Tuning a minibinder against a UspA domain protein

The target was a UspA domain-containing protein from Mesangiospermae.

Target sequence: MAEGSENKGKPLMLVAVDDSEHSFYALEWTLDHFFAHGTNHPFKLIVIHARSSASSALGVAGFGSVDFMTSLEADMKKSTGKTVQKAKDVCTSKKVENVEVEVMEGDPRNVMCDAVDKHQASLLVVGSHGYGIVKRAVLGSVSDYCAHHVKCSVMIVKQPTKP

Starting binder sequence: MLRFREEDGRRIVISEDLGKDVLEVEPNPDPPGTFIAEHLVNVLGSPEDRHELTRVVLDVIEEAERLE

Predicted complex (target, then binder):
């Protein structure tokens, strides 16, 4: 459906989620501040989830048996379903209806760049957490990567530290 | 009430109610002119504070797009 080049008058916001508490904090924060109940929302919203593949889960170019790979893919699809449902439940609990949750397969860093390009997003929201296997050595949290590589504004949401 | 200041090429948003910085805005050198900084403090005060934060974020996005 071609509705022209832009969503009329509202910039598009993408929010990245995964299984982490920090990503869902960022989603809840975003809903609370920009999608408050009973107000005119300043953004259109799509929630993006990057689904891992079996090869990404292994972390190397190793292969298992066909049965192992099939079982691993099934587990990852189930995990994706739980993440998607949780995101929808959070939106419903904040009374934000009809939120699109889009799943894209691949490395979260590449997925977010691709999603921004695909949707012509004006703002990408990410939580402050690492996606890396070794958190300090990698430095490659999705938020850090996105801040330097996506072609739109990036908002990084950090949970406040307790006093 | 939210206020802001400029610091080292960054825009810092300050909550008068909390007396703390709540948002940092940094220019992104690639692509140039685009970046919204980390959220430092959850601003769940009055509806006016949420509206003001929204206005600031929209202004940053519009400014970044205009610099293209």
């Amino acid at each position: 459906m071609a509705e022209g080049s832009e969503n009329k008058g509202k910039p598009l916001m993408l929010v990245a989620v995964d299984d982490s508490e920090h990503s869902f904090y960022a989603l809840e924060w975003t809903l609370d501040h920009f999608f408050a109940h009973g107000t005119n929302h300043p953004f259109k919203l799509i929630v993006i989830h990057a689904r891992s593949s079996a090869s990404s889960a292994l972390g190397v170019a190793g292969f298992g048996s066909v049965d192992f790979m099939t079982s691993l893919e099934a587990d990852m699809k189930k995990s994706t379903g739980k993440t998607v449902q949780k995101a929808k439940d959070v939106c419903t609990s904040k009374k934000v209806e009809n939120v699109e949750v889009e799943v894209m397969e691949g490395d979260p860093r590449n997925v977010m760049c691709d999603a921004v390009d695909k949707h012509q997003a004006s703002l990408l929201v990410v939580g402050s957490h690492g996606y890396g296997i070794v958190k300090r050595a990698v430095l490659g949290s999705v938020s850090d990567y996105c801040a330097h590589h996506v072609k739109c504004s990036v908002m990084i949401v950090k949970q406040p530290t307790k006093p | 009430m939210l206020r802001f200041r400029e610091e080292d090429g960054r825009r810092i948003v300050i909550s008068e109610d909390l007396g703390k910085d709540v948002l940092e805005v940094e220019p992104n050198p690639d692509p140039p002119g685009t970046f919204i900084a980390e959220h430092l403090v959850n601003v769940l005060g009055s509806p006016e504070d949420r509206h003001e934060l929204t206005r600031v974020v929209l202004d940053v996005i519009e400014e970044a797009e205009r610099l293209e």

Every structure and binding outcome here was computed, with no experimental measurement behind it.

The first step, L44R, was predicted to leave the design a poorer binder than the starting sequence. L44 sat in a binder loop and rested against the target's D32 and H33. With arginine there, the complex could not be modelled reliably. A positive charge beside an aspartate can look attractive on paper, but the site may have depended more on leucine's compact, nonpolar surface.

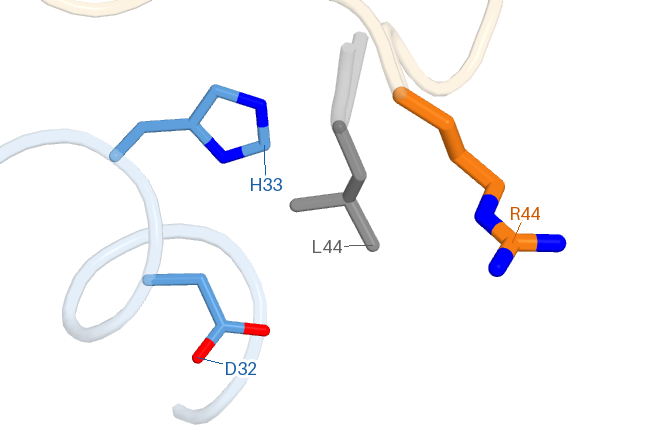
The binder's L44R swap beside target D32 and H33, with the old side chain in gray, the new one in orange and target residues in blue. Only one of the repeated predictions is pictured each time, with dashes for its possible hydrogen bonds; the text goes by what most predictions agree on, which may be fewer bonds.

Next came I61K: a worse binder, by prediction. From the binder's helix, I61 had leaned on the target's F43 and L123, whereas the lysine variant gave no trustworthy bound structure. Putting a charge among hydrophobic side chains means stripping away its water, a likely source of the penalty.

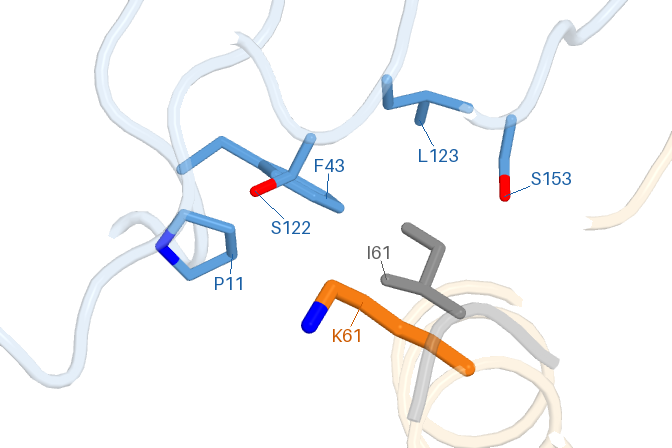
I61K on the binder, with target P11, F43, S122, L123 and S153.

When it came to T54L, modelled binding got worse. T54, also on the binder's helix, had fitted against the target's F34 and P42. The variant's placement on the target was too uncertain to read contacts from, though leucine may simply have been too large for the space.

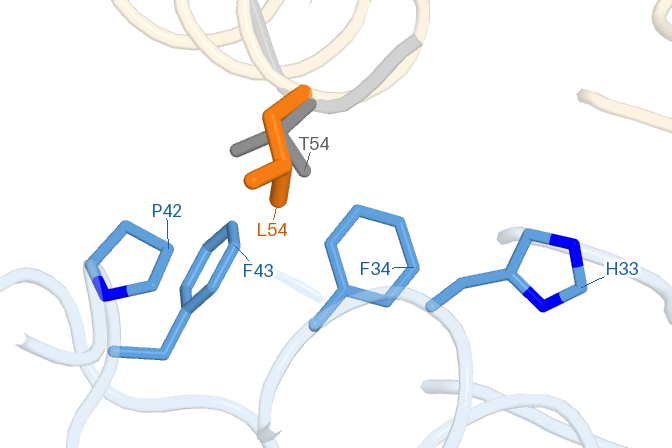
T54L on the binder, with target H33, F34, P42 and F43.

My read on I61A was a probable loss in predicted affinity. Alanine removed most of the side chain that had reached the target's F43 and L123, and again no dependable complex emerged. Together with the lysine result, this suggested that binder position 61 needed nonpolar bulk. The starting design remained the parent sequence, the one on which each new swap was made.

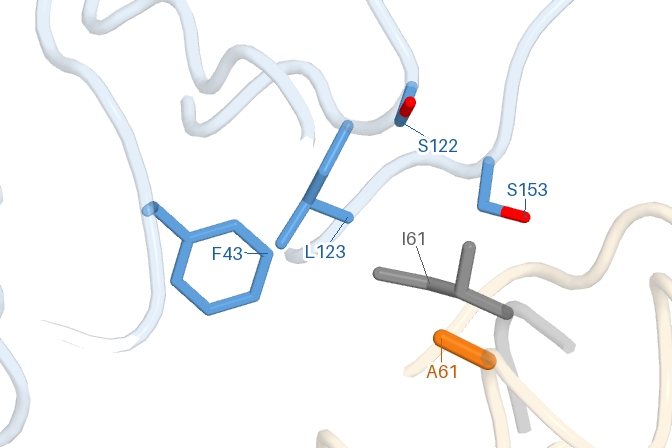
I61A on the binder, with target F43, S122, L123 and S153.

In the H39A variant, the binder's predicted hold on the target was far stronger. H39, on the binder's fourth strand, had only grazed the target's K158. Alanine tucked against target W29 and V157, and its backbone hydrogen-bonded to the backbones of target I156 and K158. Along the same binder strand, F35 gained a backbone hydrogen bond to target S153, while A37 paired with target V154 and touched M155. Binder L44 lost its contact with target D32.

The likely explanation was that histidine had propped the binder and target strands apart, and a small side chain let them zip together as in a beta sheet. H39A was carried into the parent sequence.

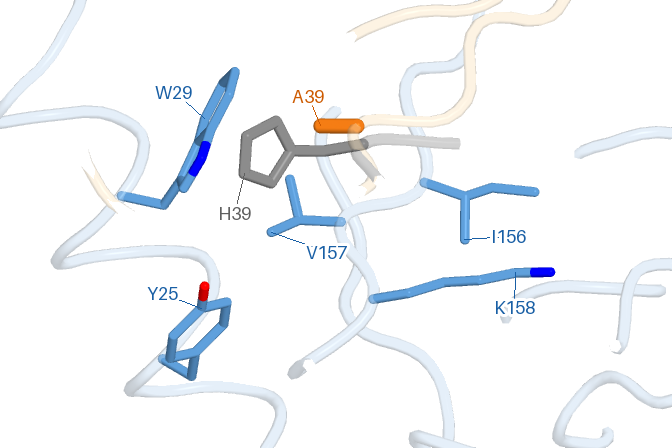
H39A on the binder, with target Y25, W29, I156, V157 and K158.

Against that new parent sequence, V57W was predicted to make a poorer binder. Valine on the binder's helix had contacted the target's F34 and M155. Tryptophan kept those partners, reached target W29 and H33, and hydrogen-bonded to the histidine. However, binder A37 came off target M155, and binder L58 came off target P11. The big ring apparently made its contacts at the expense of the surrounding fit.

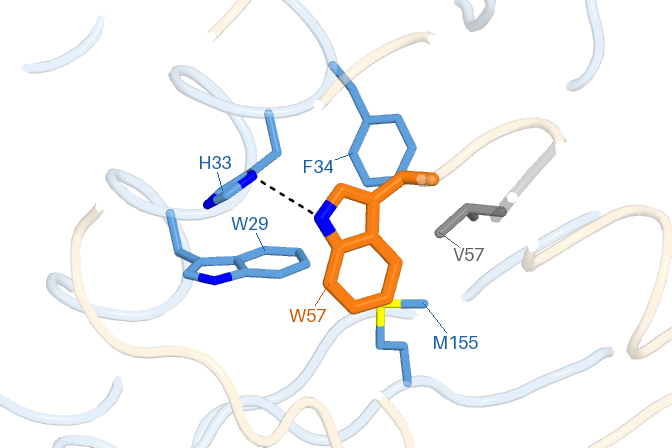
V57W with target W29, H33, F34 and M155, the old binder overlaid on the new pose.

Then E68Q: a better binder in the prediction, and the swap was kept. Neither glutamate nor glutamine at the binder's last position made lasting contact with the target. An unfavorable approach between binder R10 and target R136 disappeared, but it had also disappeared with V57W, so the contacts offered no clear explanation.

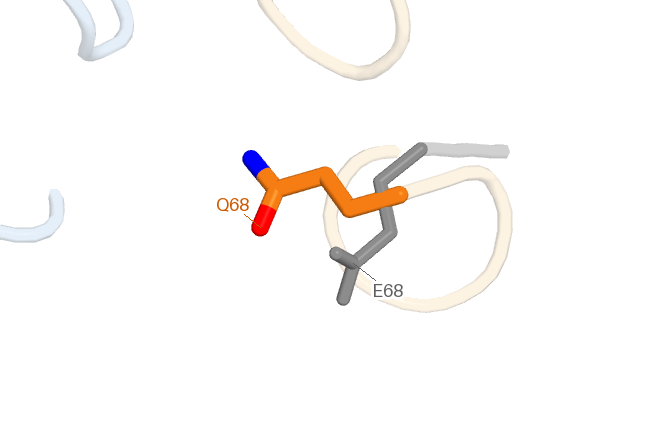
E68Q on the binder, with no target residue near enough to draw.

As for L44M + L53Y, computed binding got worse. Methionine in the binder's loop still touched target H33 but lacked the backbone hydrogen bond that L44 had made to it. Tyrosine on the helix kept leucine's contacts with target W29 and H33 and added F34. Meanwhile, binder A37 lost target M155, and binder A39 lost target V157 and its backbone pairing with K158. Extra bulk may have loosened the strands, although neither swap could be blamed alone.

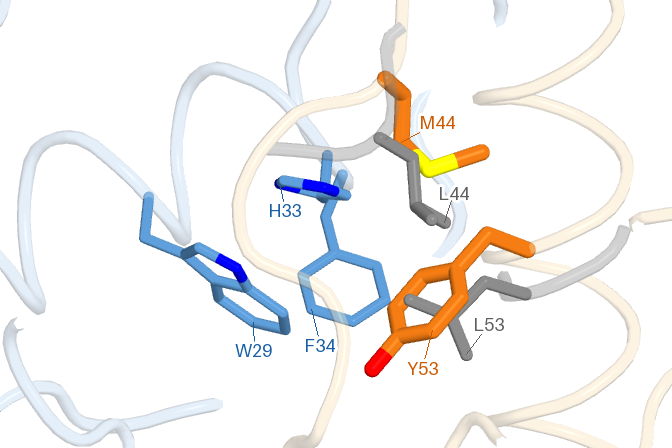
L44M + L53Y on the binder, with target W29, H33 and F34.

I read N42S as probably making no real difference to predicted affinity. In a binder loop, N42 had hydrogen-bonded to the target's Y25 and rested on its P160, and the shorter serine only brushed them. Those contacts seemed to be worth little, and the parent sequence stayed as it was.

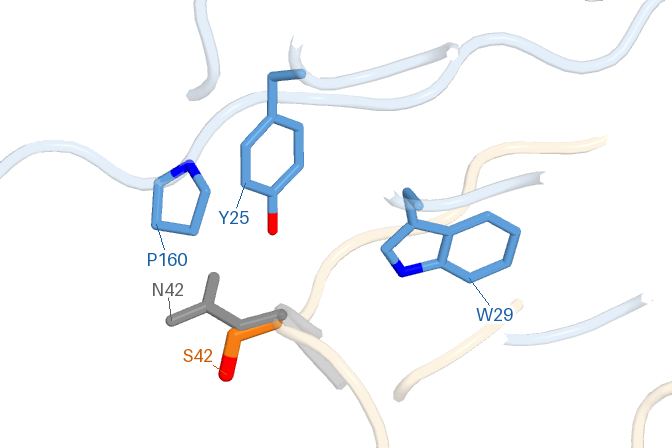
N42S on the binder, with target Y25, W29 and P160.

With P31R + N42D, the binder's modelled grip was stronger. Binder P31 had lain against the target's K151, whereas arginine in that loop lay along target H149 and hydrogen-bonded to its backbone. Aspartate at binder position 42 kept the bond to target Y25 but lost the contact with P160. Elsewhere, binder D30 met target H148, and binder E26 formed a salt bridge with target R136. A better-seated loop around the arginine was a plausible cause, but neither swap was tested alone. Both joined the parent sequence.

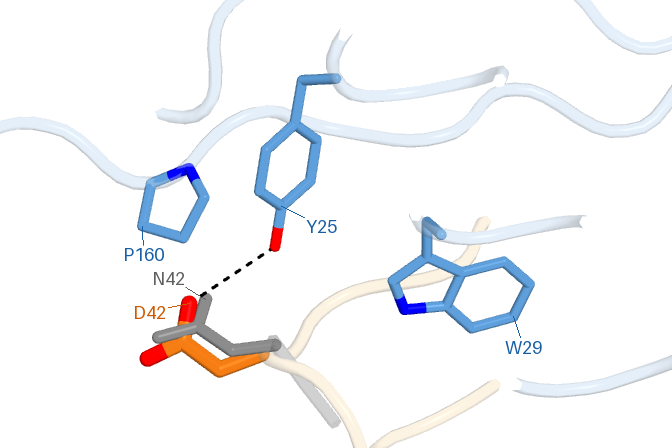
N42D on the binder, with target Y25, W29 and P160.

Compared with this parent sequence, H51R was predicted to leave binding about the same. Histidine on the binder's helix had scarcely reached the target's H37, and the longer arginine settled against it. The added contact may have been too peripheral to matter, and the swap was not kept.

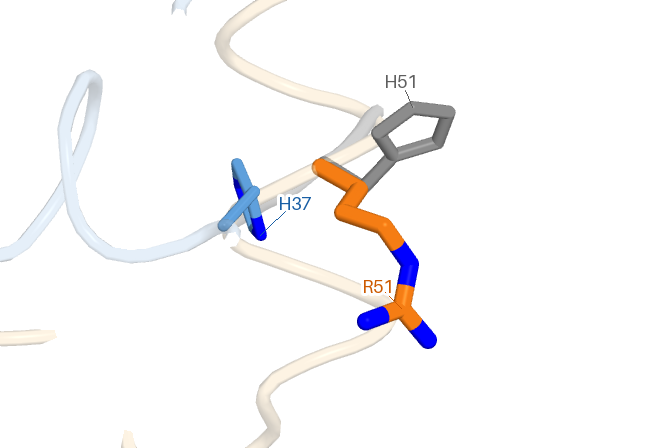
H51R on the binder, with target H37.

The next step was E26D: no real change in computed binding. Shortening this side chain on the binder's third strand broke the salt bridge to target R136 and left no stable contact. Salt bridges exposed to water often contribute little, which may have been the case here. The parent sequence kept its glutamate.

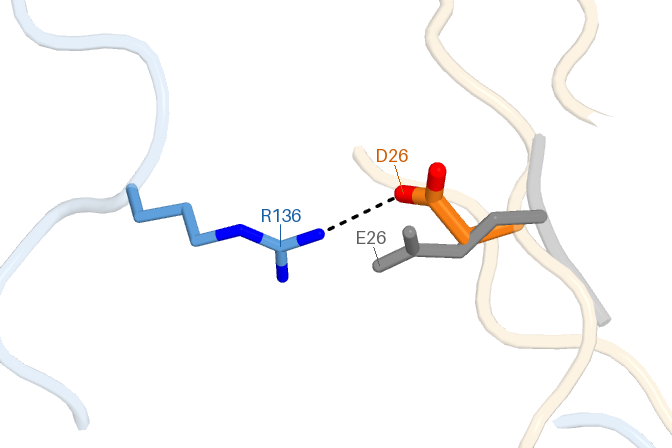
E26D on the binder, with target R136.

When it came to L53Q, predicted binding got far worse. Leucine on the binder's helix had covered the target's W29 and H33. Glutamine still touched the histidine and even hydrogen-bonded to it, but let go of the tryptophan. Binder A39 also lost its backbone pairing with target K158, binder D42 its bond to target Y25, and binder D30 its contact with target H148. A polar amide appeared to be a poor substitute for hydrocarbon on this aromatic patch.

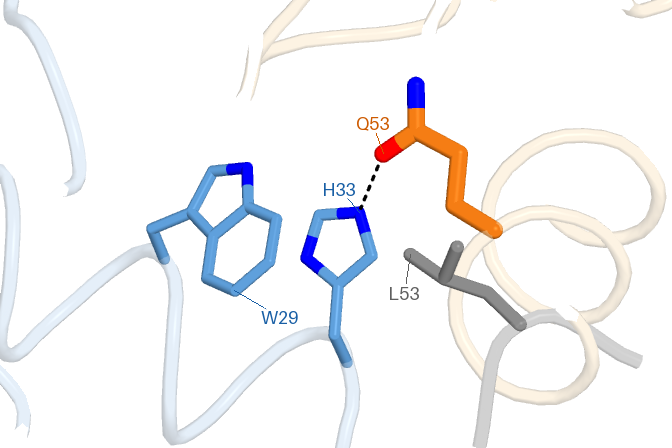
L53Q on the binder, with target W29 and H33.

My read on L53A was a probable loss in modelled affinity. Alanine fell short of the target's W29 and H33, and neighboring binder T54 lost its hydrogen bond to the backbone of target H33 and its contact with P42. Being nonpolar was apparently not enough without leucine's reach, and L53 stayed in the parent sequence.

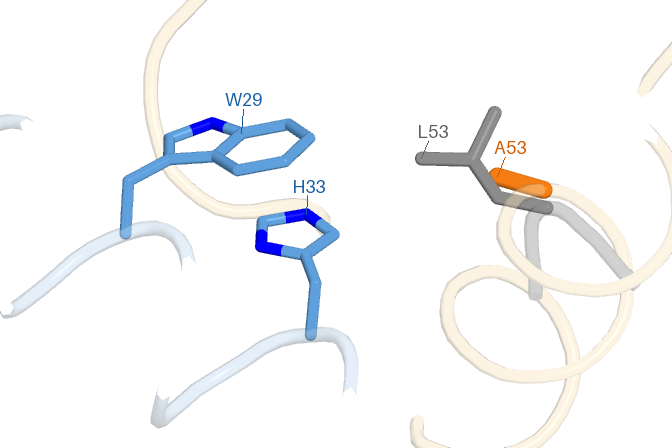
L53A on the binder, with target W29 and H33.

In the D42E variant, the binder's expected hold was essentially unchanged. The longer glutamate gave up the hydrogen bond to target Y25 and only skimmed the surface. As with serine earlier, losing that bond carried no evident cost, suggesting a tolerant loop position. The swap was not carried forward.

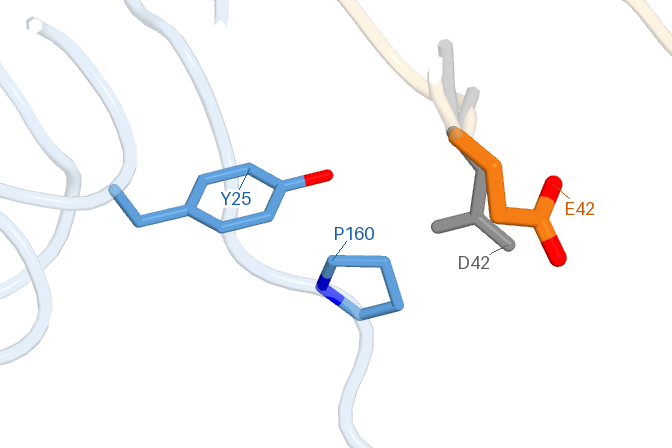
D42E on the binder, with target Y25 and P160.

Against the parent sequence, R5Q was predicted to leave the binder much as it was. Neither arginine nor glutamine on the binder's first strand engaged the target consistently, so there was presumably little to gain or lose. Arginine stayed.

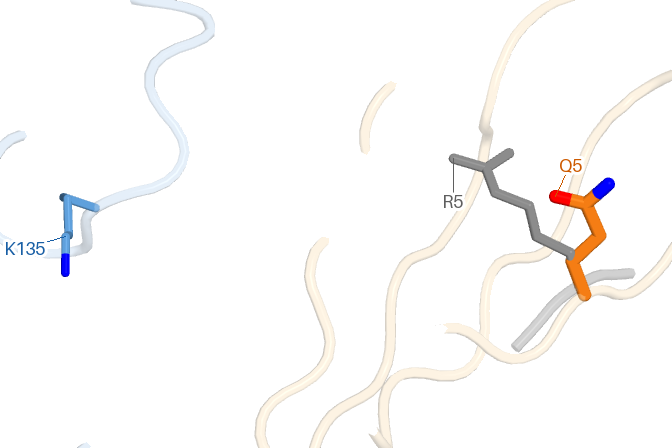
R5Q on the binder, with target K135.

Then A37L: a better binder, as computed. On the binder's fourth strand, leucine kept alanine's backbone hydrogen bonds with target V154 and I156 and its contact with M155. Binder L53 gained target F34, while binder I61 lost target L123, binder E65 its hydrogen bond to target S122, and binder E26 its salt bridge. Those changes did not obviously add up to a gain, but the larger side chain may have filled the space beside the target's methionine more completely. A37L entered the parent sequence.

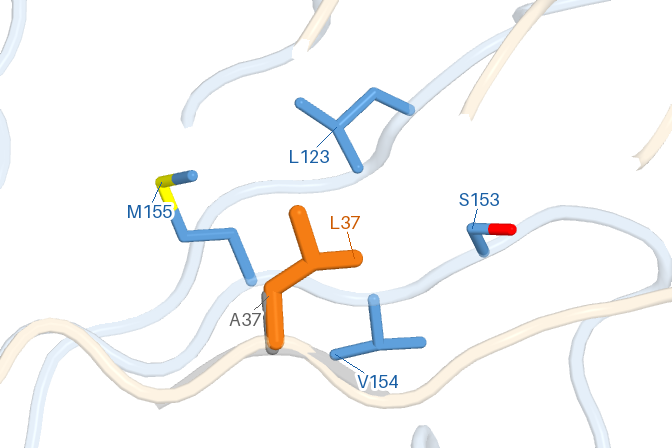
A37L on the binder, with target L123, S153, V154 and M155.

With E38L, modelled binding stayed about where it was. Glutamate on the same binder strand had hardly met the target's I156, and leucine made firmer contact with it. Adjacent side chains on a strand point in opposite directions, so this one probably faced away from the main hydrophobic patch. The swap was left behind.

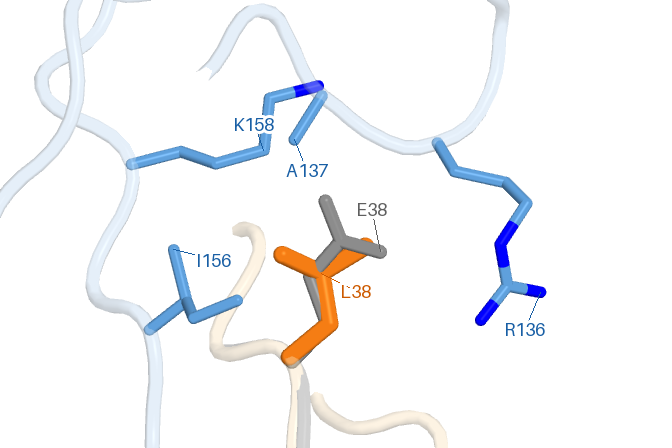
E38L on the binder, with target R136, A137, I156 and K158.

I read L37I as probably no real difference in predicted affinity. Isoleucine preserved the backbone pairing with target V154 and I156 and the contact with M155. Binder I61 regained target L123, while binder L53 lost target F34. Either shape of medium-sized hydrophobic side chain seemed to fit, and leucine was retained.

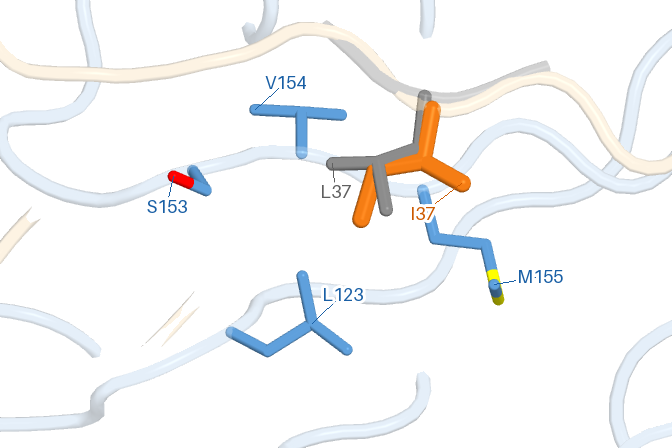
L37I on the binder, with target L123, S153, V154 and M155.

The best design of the series carried P31R + A37L + H39A + N42D + E68Q. It was predicted to bind far better than the starting sequence, and its interface was modelled with confidence.

Final binder sequence: MLRFREEDGRRIVISEDLGKDVLEVEPNPDRPGTFILEALVDVLGSPEDRHELTRVVLDVIEEAERLQ

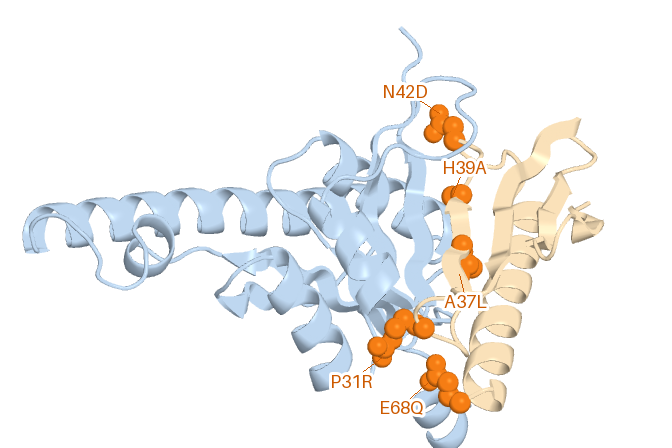
The whole final complex, with the target in pale blue, the binder in pale orange and side chains that differ from the start as orange spheres.

Above all, the predictions favored a binder strand able to pair its backbone with the target strand running from S153 to K158. Binder positions 35, 37 and 39 carried that pairing. Position 39 did far better with a small alanine than with histidine, while position 37 did better with leucine than with alanine, and isoleucine served about as well as leucine.

The predictions also favored moderately sized, mostly nonpolar side chains over the target's W29, H33, F34 and F43. On the binder, that meant leucine at 44 and 53, threonine at 54, valine at 57 and isoleucine at 61. The choices to avoid were a positive charge at 44 or 61, glutamine at 53, alanine at 53 or 61, and extra bulk such as leucine at 54 or tryptophan at 57.

Around that core, the predictions favored binder R31 and D42 as a pair, and Q68 for reasons the contacts left unclear. The swaps tried at binder positions 5, 26, 38 and 51 made little difference. In these models, a new side-chain hydrogen bond did not make up for disturbing the strand pairing or the hydrophobic fit beside it.